The target is a CASTOR ACT domain-containing protein from Methanomassiliicoccales.

Target sequence, possibly a single domain: MILHRSAPLYLHRLRPGDVLPEDRLAVIDEGDEVTVISGRAGGSGPYARITLGPFRLDLVGIMARASSALAREGIPIFVISSYRYDHILVPLERAEEAVRCLASIGLDED

Starting nanobody binder, numbered sequentially along the chain: EVKLVESGGGLVQPGGSLRLSCAASGFTGKIFYMGWYRQTPGKQRDLVADIAGDGNTNYGDSVKGRFTISRDNTKNTVYLQMNSLKPEDTAVYYCAAESRSSEPRLYWGQGTQVTVSS

Co-folded model of the target and the binder:
């Protein structure tokens, strides 16, 4: 299932120990730098979230197909995988183009 | 059933003001995101303004300084105060909302027409 036109998301670069926003989607702790993806405006963004899934953890090849199709259209992406989902972030202004691109390879909206 | 109901649209002269309202019902969790989008024919919906559950606001560049978003969490209602309206603000305005979920989904209202014309 693909969800398009989600609430906008932003990437923030924070220091270790900075207060994290409550509405965060993801935190990547590098030790000396923290990346936070959240709905709080600022940093890099806005991005739309396109969610694929739910998947079994042993499923293969879906992200390879999705990322390749988007790359052929020149759409930059950021990808975050959770236990059951792959979340593809695309520039908000490219969201409908990205959804059409994924539909063309059989990854349609539910 | 989740429902978002917009109101307050209409015809207004350039320089005028309108206040849009959107009442949300049927959500089974805290609504952490509410926003206003607008759409003209043949184009995608563009972000106008949004407000997070912590009160943090964001505005599109073309409306910053003229529009103000606010919400009443006790009524799950979001408002858009639109001042100094221009013909370029003419569009269908849509309310959007999202609650916390393992299956993320942005819900949309049916839209309300705003027309700015002499």
């Amino acid at each position: 299932m693909i969800l398009h036109r989600s609430a906008p998301l932003y990437l923030h670069r924070l220091r270790p120990g900075d207060v994290l926003p409550e509405d965060r989607l993801a935190v990547i702790d590098e030790g000396d730098e923290v990346t936070v993806i959240s709905g709080r405006a600022g940093g890099s963004g806005p991005y739309a979230r396109i969610t694929l899934g739910p998947f079994r953890l042993d499923l293969v090849g879906i992200m390879a197909r999705a990322s390749s199709a988007l790359a052929r259209e020149g759409i930059p992406i950021f990808v975050i995988s959770s236990y059951r989902y792959d979340h593809i972030l695309v520039p908000l202004e490219r969201a409908e183009e990205a959804v059409r691109c994924l539909a063309s390879i059989g990854l349609d909206e539910d | 059933e989740v429902k978002l109901v917009e109101s307050g649209g209409g015809l207004v002269q350039p320089g005028g003001s309108l206040r849009l309202s959107c009442a949300a019902s049927g959500f089974t969790g805290k609504i952490f995101y509410m926003g206003w989008y607008r759409q003209t024919p043949g184009k995608q919906r563009d972000l106008v303004a949004d407000i997070a559950g912590d009160g943090n606001t964001n505005y599109g560049d073309s409306v910053k300084g003229r529009f103000t978003i606010s919400r009443d969490n006790t009524k799950n209602t979001v408002y858009l105060q639109m001042n100094s309206l221009k013909p370029e603000d003419t569009a269908v305005y849509y309310c959007a909302a999202e609650s916390r979920s393992s299956e993320p989904r942005l819900y949309w209202g049916q839209g309300t027409q705003v027309t700015v014309s002499s």

All structures and effects on binding described here come from a prediction model, not from measurements at the bench.

The first candidate, Asn58Ala + Pro104Gly + Arg105Ser, seems to diminish predicted affinity relative to the starting design. In the binder's CDR2 loop, Asn58 hydrogen-bonds to target Tyr10 and touches target Ala41. In CDR3, Pro104 rests against target Arg49, while Arg105 has no stable partner. The model cannot place the mutant reliably. Losing a hydrogen bond and loosening a loop could both contribute, and the starting design remains the incumbent.

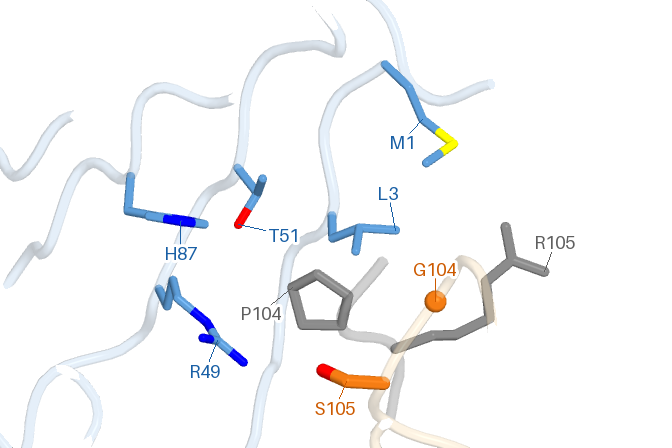
Pro104Gly + Arg105Ser overlaid on the earlier pose, with old side chains in gray, new ones in orange, and target residues including Arg49, Thr51 and His87 in blue. Here and below, any dashes link polar atoms that lie close in one sampled model; the discussion ignores those that don't recur across predictions.

In our computational screen, Asp50Ile + Glu98Trp is predicted to weaken binding. The binder's Asp50, in CDR2, only grazes target Pro8, but Glu98, in CDR3, forms a salt bridge with target Arg49 and a hydrogen bond to the backbone of target Ala7. Tryptophan is bulky and has no carboxylate to make either interaction. That may be why no dependable pose emerges, although Asp50Ile could share the blame.

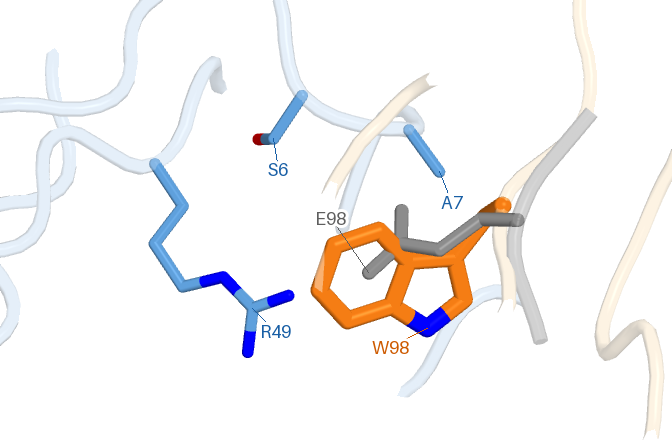
Glu98Trp overlaid on the earlier pose, beside target Ser6, Ala7 and Arg49.

Compared with the incumbent, the binder carrying Asn58Tyr shows a large gain in predicted affinity. Asparagine offered target Tyr10 a hydrogen bond, whereas tyrosine lies against both Tyr10 and Pro46 of the target. These two rings plausibly reward a broad aromatic surface more than a small polar group. The binder's framework residue Gln44 loses its hydrogen bond to the backbone of target Glu93, yet this candidate becomes the incumbent.

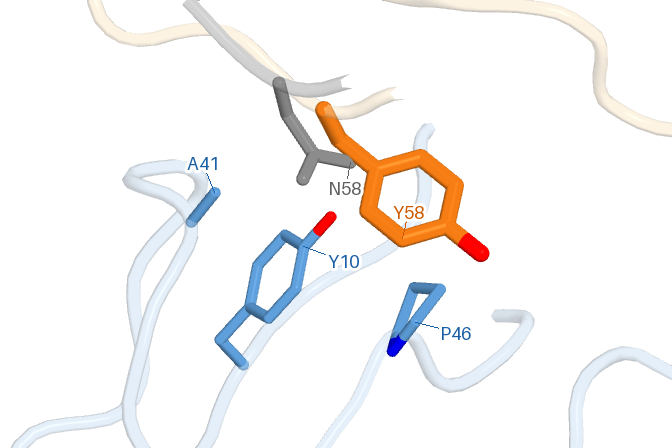
Asn58Tyr with target Tyr10, Ala41 and Pro46.

The model marks Arg100Trp as strongly affinity-lowering. In the incumbent, this CDR3 arginine lies against target Asp23 and hydrogen-bonds to its backbone. With tryptophan, the binder has no convincing placement. A flexible, positive hydrogen-bond donor probably suits this acidic target loop better than a rigid ring system does.

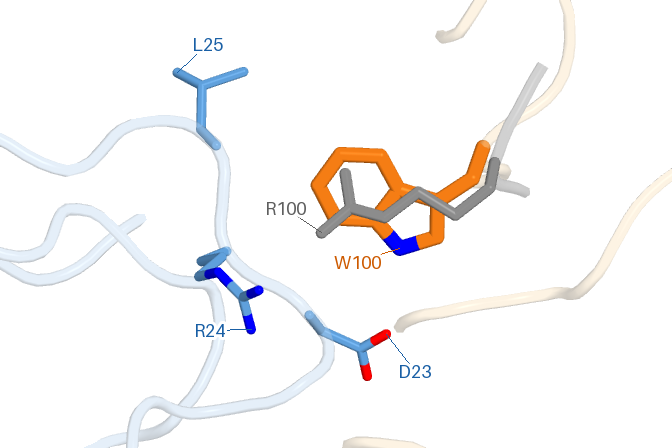
Arg100Trp overlaid on the earlier pose, near target Asp23, Arg24 and Leu25.

Under Arg100Trp + Arg105Lys, predicted affinity goes down sharply. The incumbent's Arg105 touches target His4 and forms a salt bridge with target Asp110. Lysine keeps that charge, but it does not rescue a binder that has lost Arg100 beside target Asp23. The pose is uncertain, and since Arg100Trp does this much alone, we learn little about lysine.

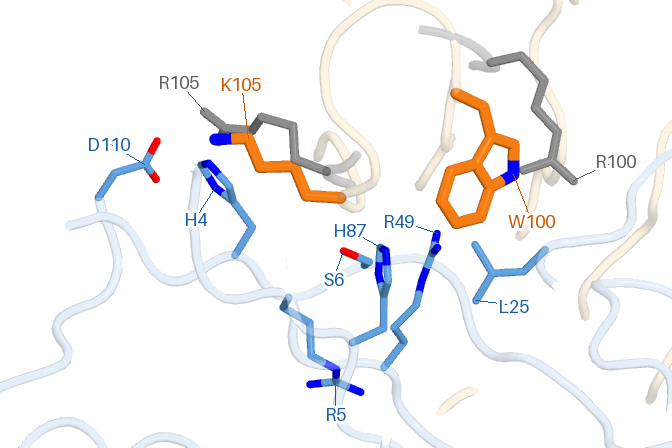
Arg100Trp + Arg105Lys overlaid on the earlier pose, with target residues including His4, Leu25 and Asp110.

Tyr58Arg seems to diminish modelled affinity greatly. It removes the binder's ring from target Tyr10 and Pro46, and the model no longer settles on a pose. Arginine is long enough to reach, so the likely problem is a charged, flexible chain on a surface that favors a flat ring.

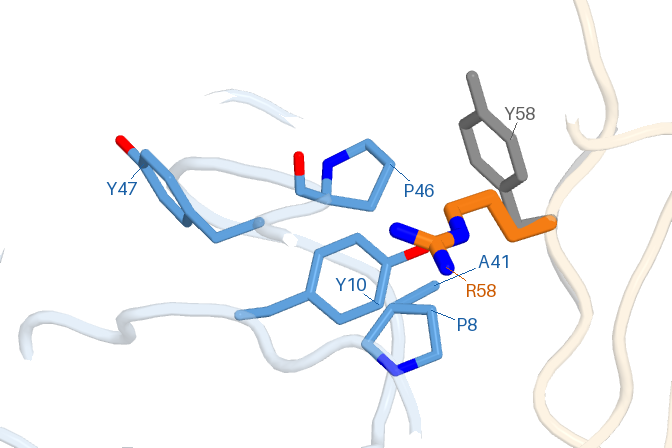
Tyr58Arg overlaid on the earlier pose, near target Pro8, Tyr10 and Pro46.

Our screen predicts that Asn56Asp + Arg100Trp weakens binding substantially. The binder's Asn56, in CDR2, sits against target Arg40 and Ala41 and hydrogen-bonds to the latter's backbone. Aspartate might in principle pair with that arginine, but there is no trustworthy pose to show it. Replacing the binder's Arg100 beside target Asp23 is probably enough to account for the drop.

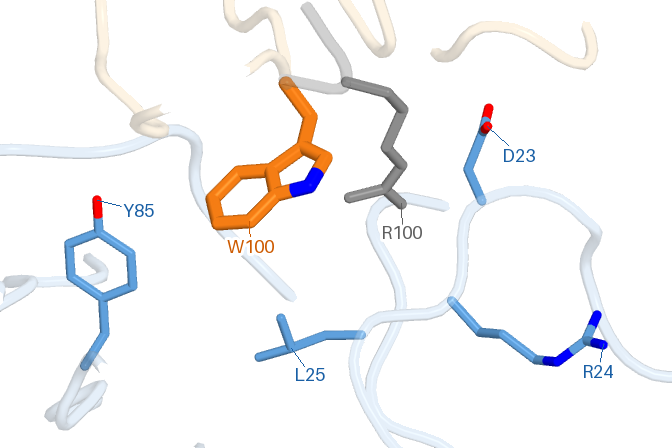
Arg100Trp overlaid on the earlier pose, with target Asp23, Arg24, Leu25 and Tyr85.

Against the incumbent, the binder carrying Ala52Asn + Tyr58Leu shows a large loss of computed affinity. Its Ala52, in CDR2, had only brushed target Gly39 and Arg40, while Tyr58 covered target Tyr10 and Pro46. The new contacts cannot be assigned with confidence. Leucine may be a poor substitute for a ring despite being hydrophobic, though the polar asparagine at 52 could also be responsible.

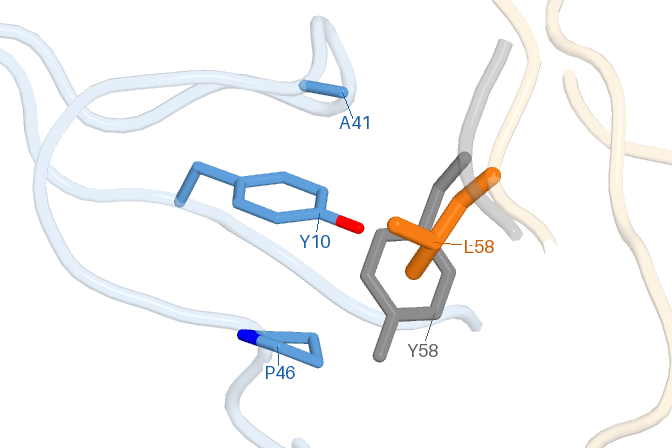
Tyr58Leu with target Tyr10, Ala41 and Pro46.

Asn56Val + Pro104Ala is classed by the model as strongly affinity-lowering. Valine removes the binder's polar side chain beside target Arg40 and Ala41. The incumbent's Pro104 nestles against target Thr51 and Tyr85, and its backbone hydrogen-bonds to target Ser6. Alanine offers less surface and less loop rigidity. Either change could explain why the complex is left poorly defined.

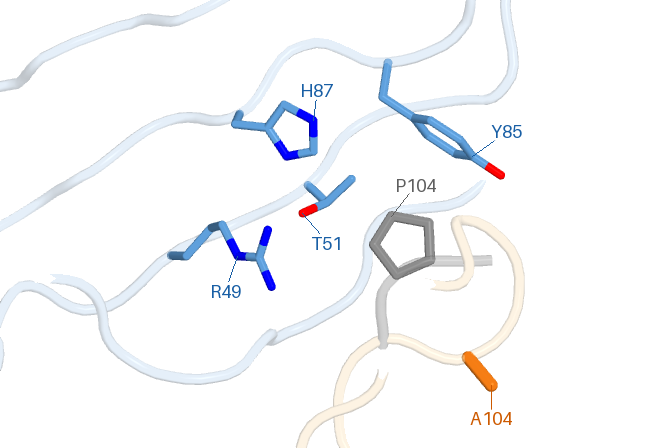
Pro104Ala overlaid on the earlier pose, among target Arg49, Thr51, Tyr85 and His87.

With Lys30Ser + Glu98Asp + Ser102Ala, expected affinity falls steeply. The binder's Lys30, in CDR1, hardly reaches target Glu22, and its Ser102, in CDR3, bonds to target Arg84 and Tyr85 through backbone atoms that alanine also has. Suspicion therefore falls on Glu98Asp, which keeps the charge but may be too short to engage both Ala7 and Arg49 of the target. With three mutations and no reliable pose, that remains a guess.

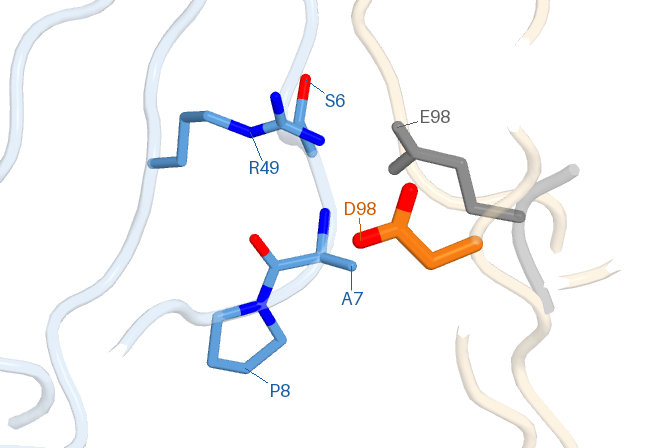
Glu98Asp overlaid on the earlier pose, beside target Ser6, Ala7, Pro8 and Arg49.

Asn56Ser + Tyr58Arg seems to cut predicted affinity severely. Serine could plausibly preserve the binder's hydrogen bond to target Ala41, but arginine again takes away the ring facing target Tyr10 and Pro46. The model finds no clear placement, just as with Tyr58Arg alone, so any effect of the serine is hidden.

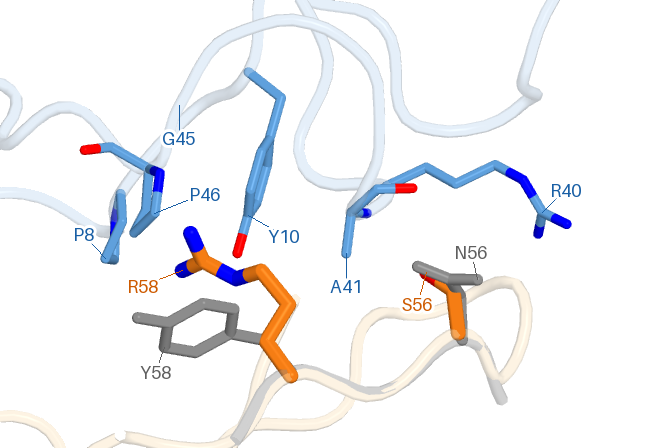
Asn56Ser + Tyr58Arg overlaid on the earlier pose, near target Tyr10, Arg40, Ala41 and Pro46.

In the screen, Asp50Phe + Tyr58Thr is predicted to weaken binding considerably. The binder gains a ring at 50, where aspartate only skims target Pro8 and Tyr10, and loses one at 58. The resulting pose is uncertain. Threonine is probably too small to cover target Tyr10 and Pro46, and the added phenylalanine does not appear to compensate.

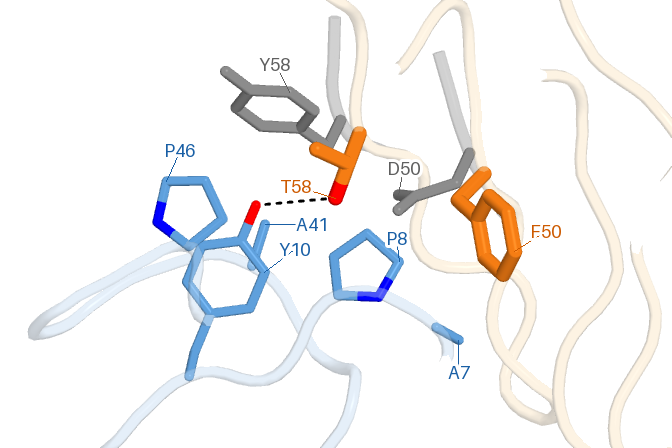
Asp50Phe + Tyr58Thr with target Pro8, Tyr10, Ala41 and Pro46.

Relative to the incumbent, the binder carrying Tyr58Thr + Arg105Tyr shows a large loss of predicted affinity. Threonine again strips the ring from target Tyr10 and Pro46, while an uncharged tyrosine at 105 cannot keep the salt bridge to target Asp110. No credible pose results, and either mutation could contribute.

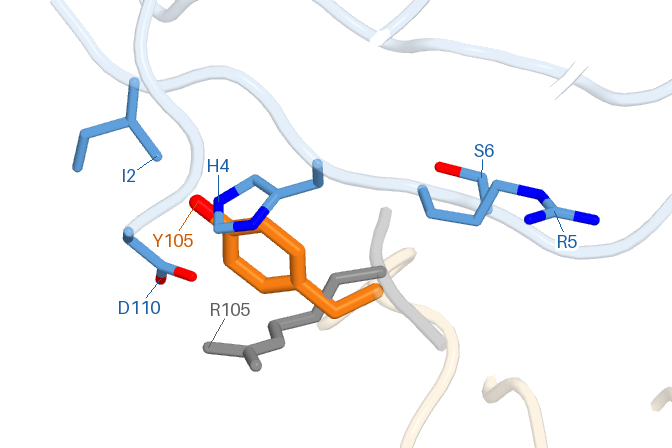
Arg105Tyr overlaid on the earlier pose, near target His4, Arg5, Ser6 and Asp110.

The model rates Asp50Ile on its own as strongly affinity-lowering. Aspartate's marginal contact with target Pro8 and Tyr10 gives way to a complex the model cannot resolve. Such light contacts do not explain so large an effect. One possibility is that isoleucine, which branches close to the backbone, fits poorly here.

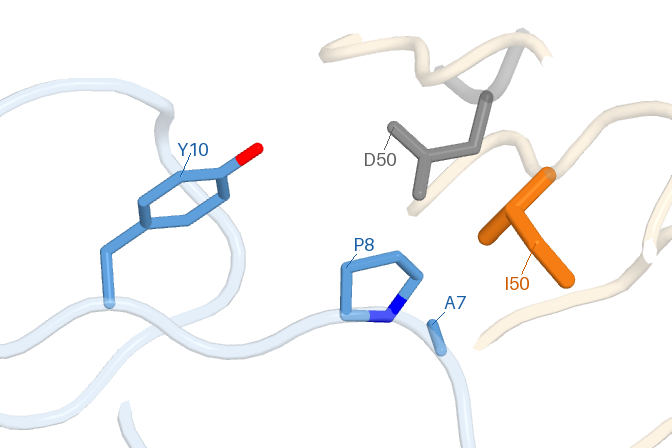
Asp50Ile with target Ala7, Pro8 and Tyr10.

Under Asp50Phe + Asn56Ser, predicted affinity goes up. Where aspartate scarcely reached, the binder's Phe50 now presses against target Pro8, Tyr10 and Pro46. Ser56 keeps the hydrogen bond to the backbone of target Ala41 but lets go of target Arg40. Elsewhere, binder Asp54 and Tyr58 gain packing against target Arg40 and Leu92 respectively, and binder Glu103 loses a hydrogen bond to target His4.

A second aromatic ring on this proline and tyrosine patch is an appealing explanation, though neither mutation is tested alone. Both appeared earlier in losing candidates that lacked Tyr58, whose absence may have masked any benefit. The pair joins Asn58Tyr in the new incumbent.

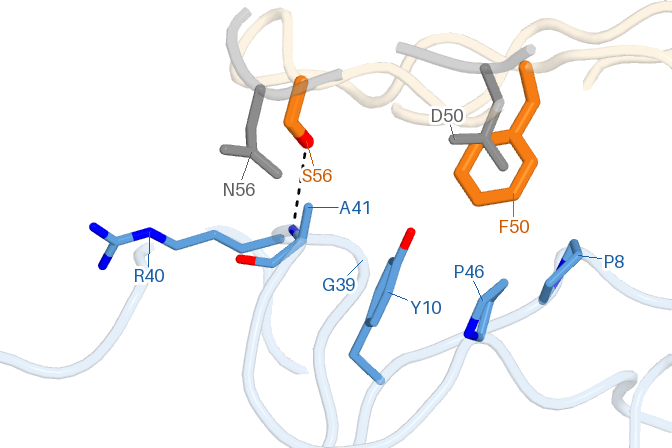
Asp50Phe + Asn56Ser with target Pro8, Tyr10, Arg40, Ala41 and Pro46.

Leu106Tyr seems to diminish computed affinity greatly. In CDR3, the binder's Leu106 lies along target Arg5, Ser6 and Ala7 and shares a backbone-to-backbone hydrogen bond with Arg5. Tyrosine keeps only the packing against Arg5, and the binder shifts. Its Tyr33 trades target Pro8 for Leu9 and Gly39, and its Phe50 slips off target Tyr10 and Pro46. The larger side chain probably does not fit, and nudges the rest of the interface out of place.

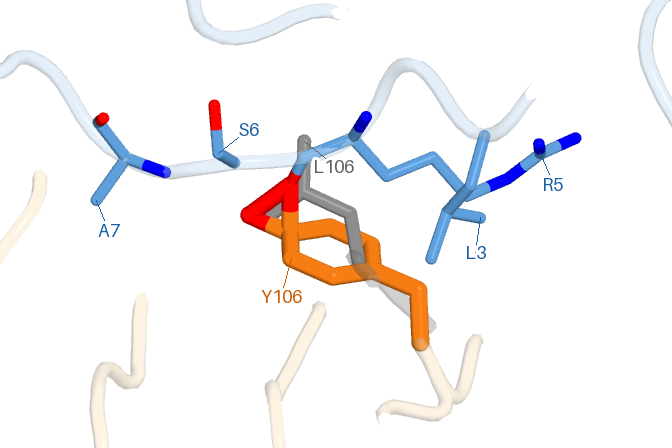
Leu106Tyr with target Leu3, Arg5, Ser6 and Ala7.

In our screen, Ala52Phe + Asp54Gly + Ser102Asn is predicted to strengthen binding substantially. The binder's Ala52 touched only target Gly39, whereas Phe52 also reaches target Leu9 and Asp23. Nearby in CDR2, Gly54 gives up aspartate's salt bridge to target Arg40, but its backbone hydrogen-bonds to target Asp23. Asn102 loses serine's backbone bond to target Tyr85 and finds no lasting partner. Binder Phe32 picks up target Leu9, Ser56 moves its packing from target Ala41 to Arg40, and Arg100 loses a salt bridge to target Asp23.

The new ring may fill space that alanine left empty, with glycine helping the loop adjust, but the three effects cannot be separated. All three mutations pass into the incumbent.

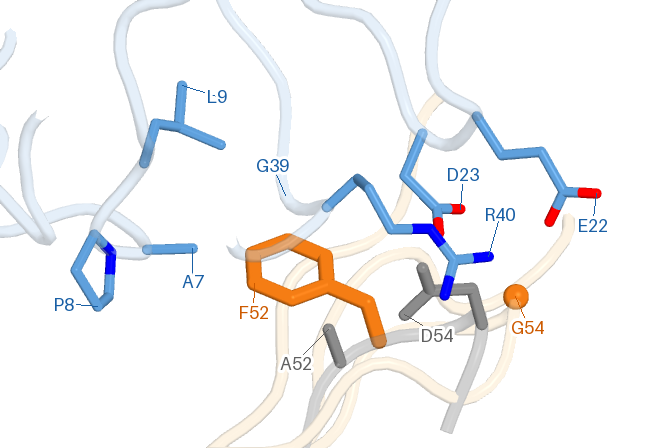
Ala52Phe + Asp54Gly with target Leu9, Asp23, Gly39 and Arg40.

Next to this incumbent, the binder carrying Arg105Phe shows a loss of modelled affinity. Arginine leaned on target His4, while phenylalanine makes no consistent contact, and the binder moves. Its Phe32 leaves target Leu9 for Arg24 and Leu25, its Tyr33 leaves target Pro8 for Ser6, and its Leu47 parts from target Leu92. Arginine may help hold CDR3 in position in a way the ring cannot, and the incumbent stands.

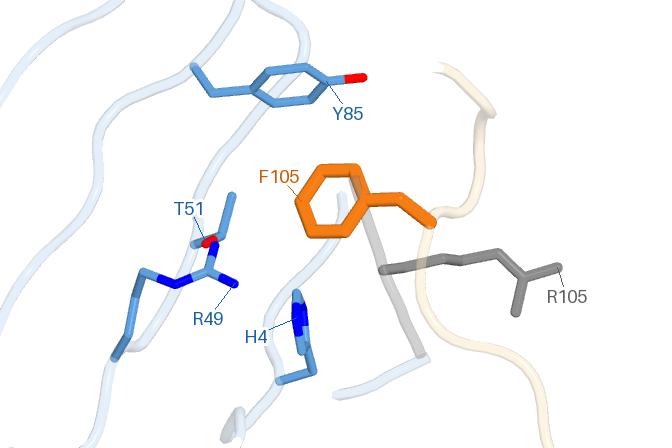
Arg105Phe with the previous binder overlaid on the new pose, near target His4, Arg49, Thr51 and Tyr85.

The best design overall carries Asp50Phe + Ala52Phe + Asp54Gly + Asn56Ser + Asn58Tyr + Ser102Asn. It is predicted to bind far better than the starting nanobody, and the model is confident about its interface.

Final binder sequence: EVKLVESGGGLVQPGGSLRLSCAASGFTGKIFYMGWYRQTPGKQRDLVAFIFGGGSTYYGDSVKGRFTISRDNTKNTVYLQMNSLKPEDTAVYYCAAESRSNEPRLYWGQGTQVTVSS

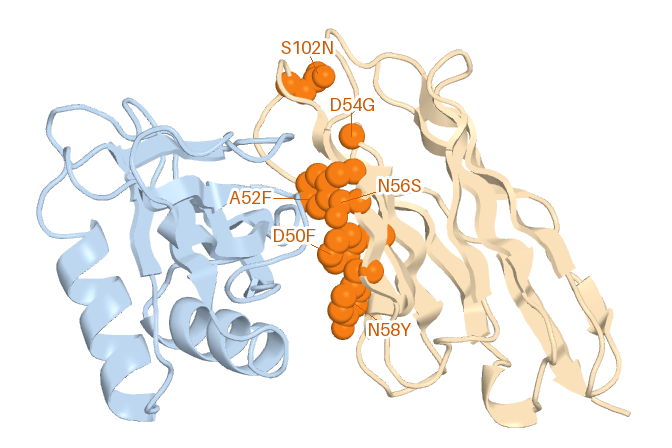
The whole final complex, with the target in pale blue, the binder in pale orange, and side chains that differ from the start as orange spheres.

Against this target, the predictions favor an aromatic face on the binder's CDR2. Tyrosine at 58 has the clearest support, since it helps as a single mutation, and it ends up against target Pro46 and Leu92. Phenylalanine at 50 covers target Pro8, Tyr10 and Pro46, and phenylalanine at 52 reaches target Leu9, Asp23 and Gly39. Between the rings, the small Gly54 and Ser56 supply hydrogen bonds to target Asp23 and Ala41. These last four residues are supported only in combinations.

In CDR3, the predictions favor keeping most of the original chemistry: glutamate at 98 for target Arg49 and Ala7, arginine at 100 for the target backbone around Asp23 and Arg24, proline at 104 against target Tyr85 and His87, arginine at 105 beside target His4, and leucine at 106 along target Arg5 to Ala7. The binder's Phe32 and Tyr33 in CDR1, and Gln44 and Leu47 in the framework, complete the interface but are never varied.

The changes to avoid, by these predictions, are giving up the ring at binder position 58, putting isoleucine at 50, and placing bulky aromatics at 100, 105 or 106. Replacing Glu98 or Pro104 also looks risky, though neither is changed alone. Added rings appear to pay off in CDR2, where they find target surface to lie against, while every candidate that adds one to CDR3 is predicted to bind less well.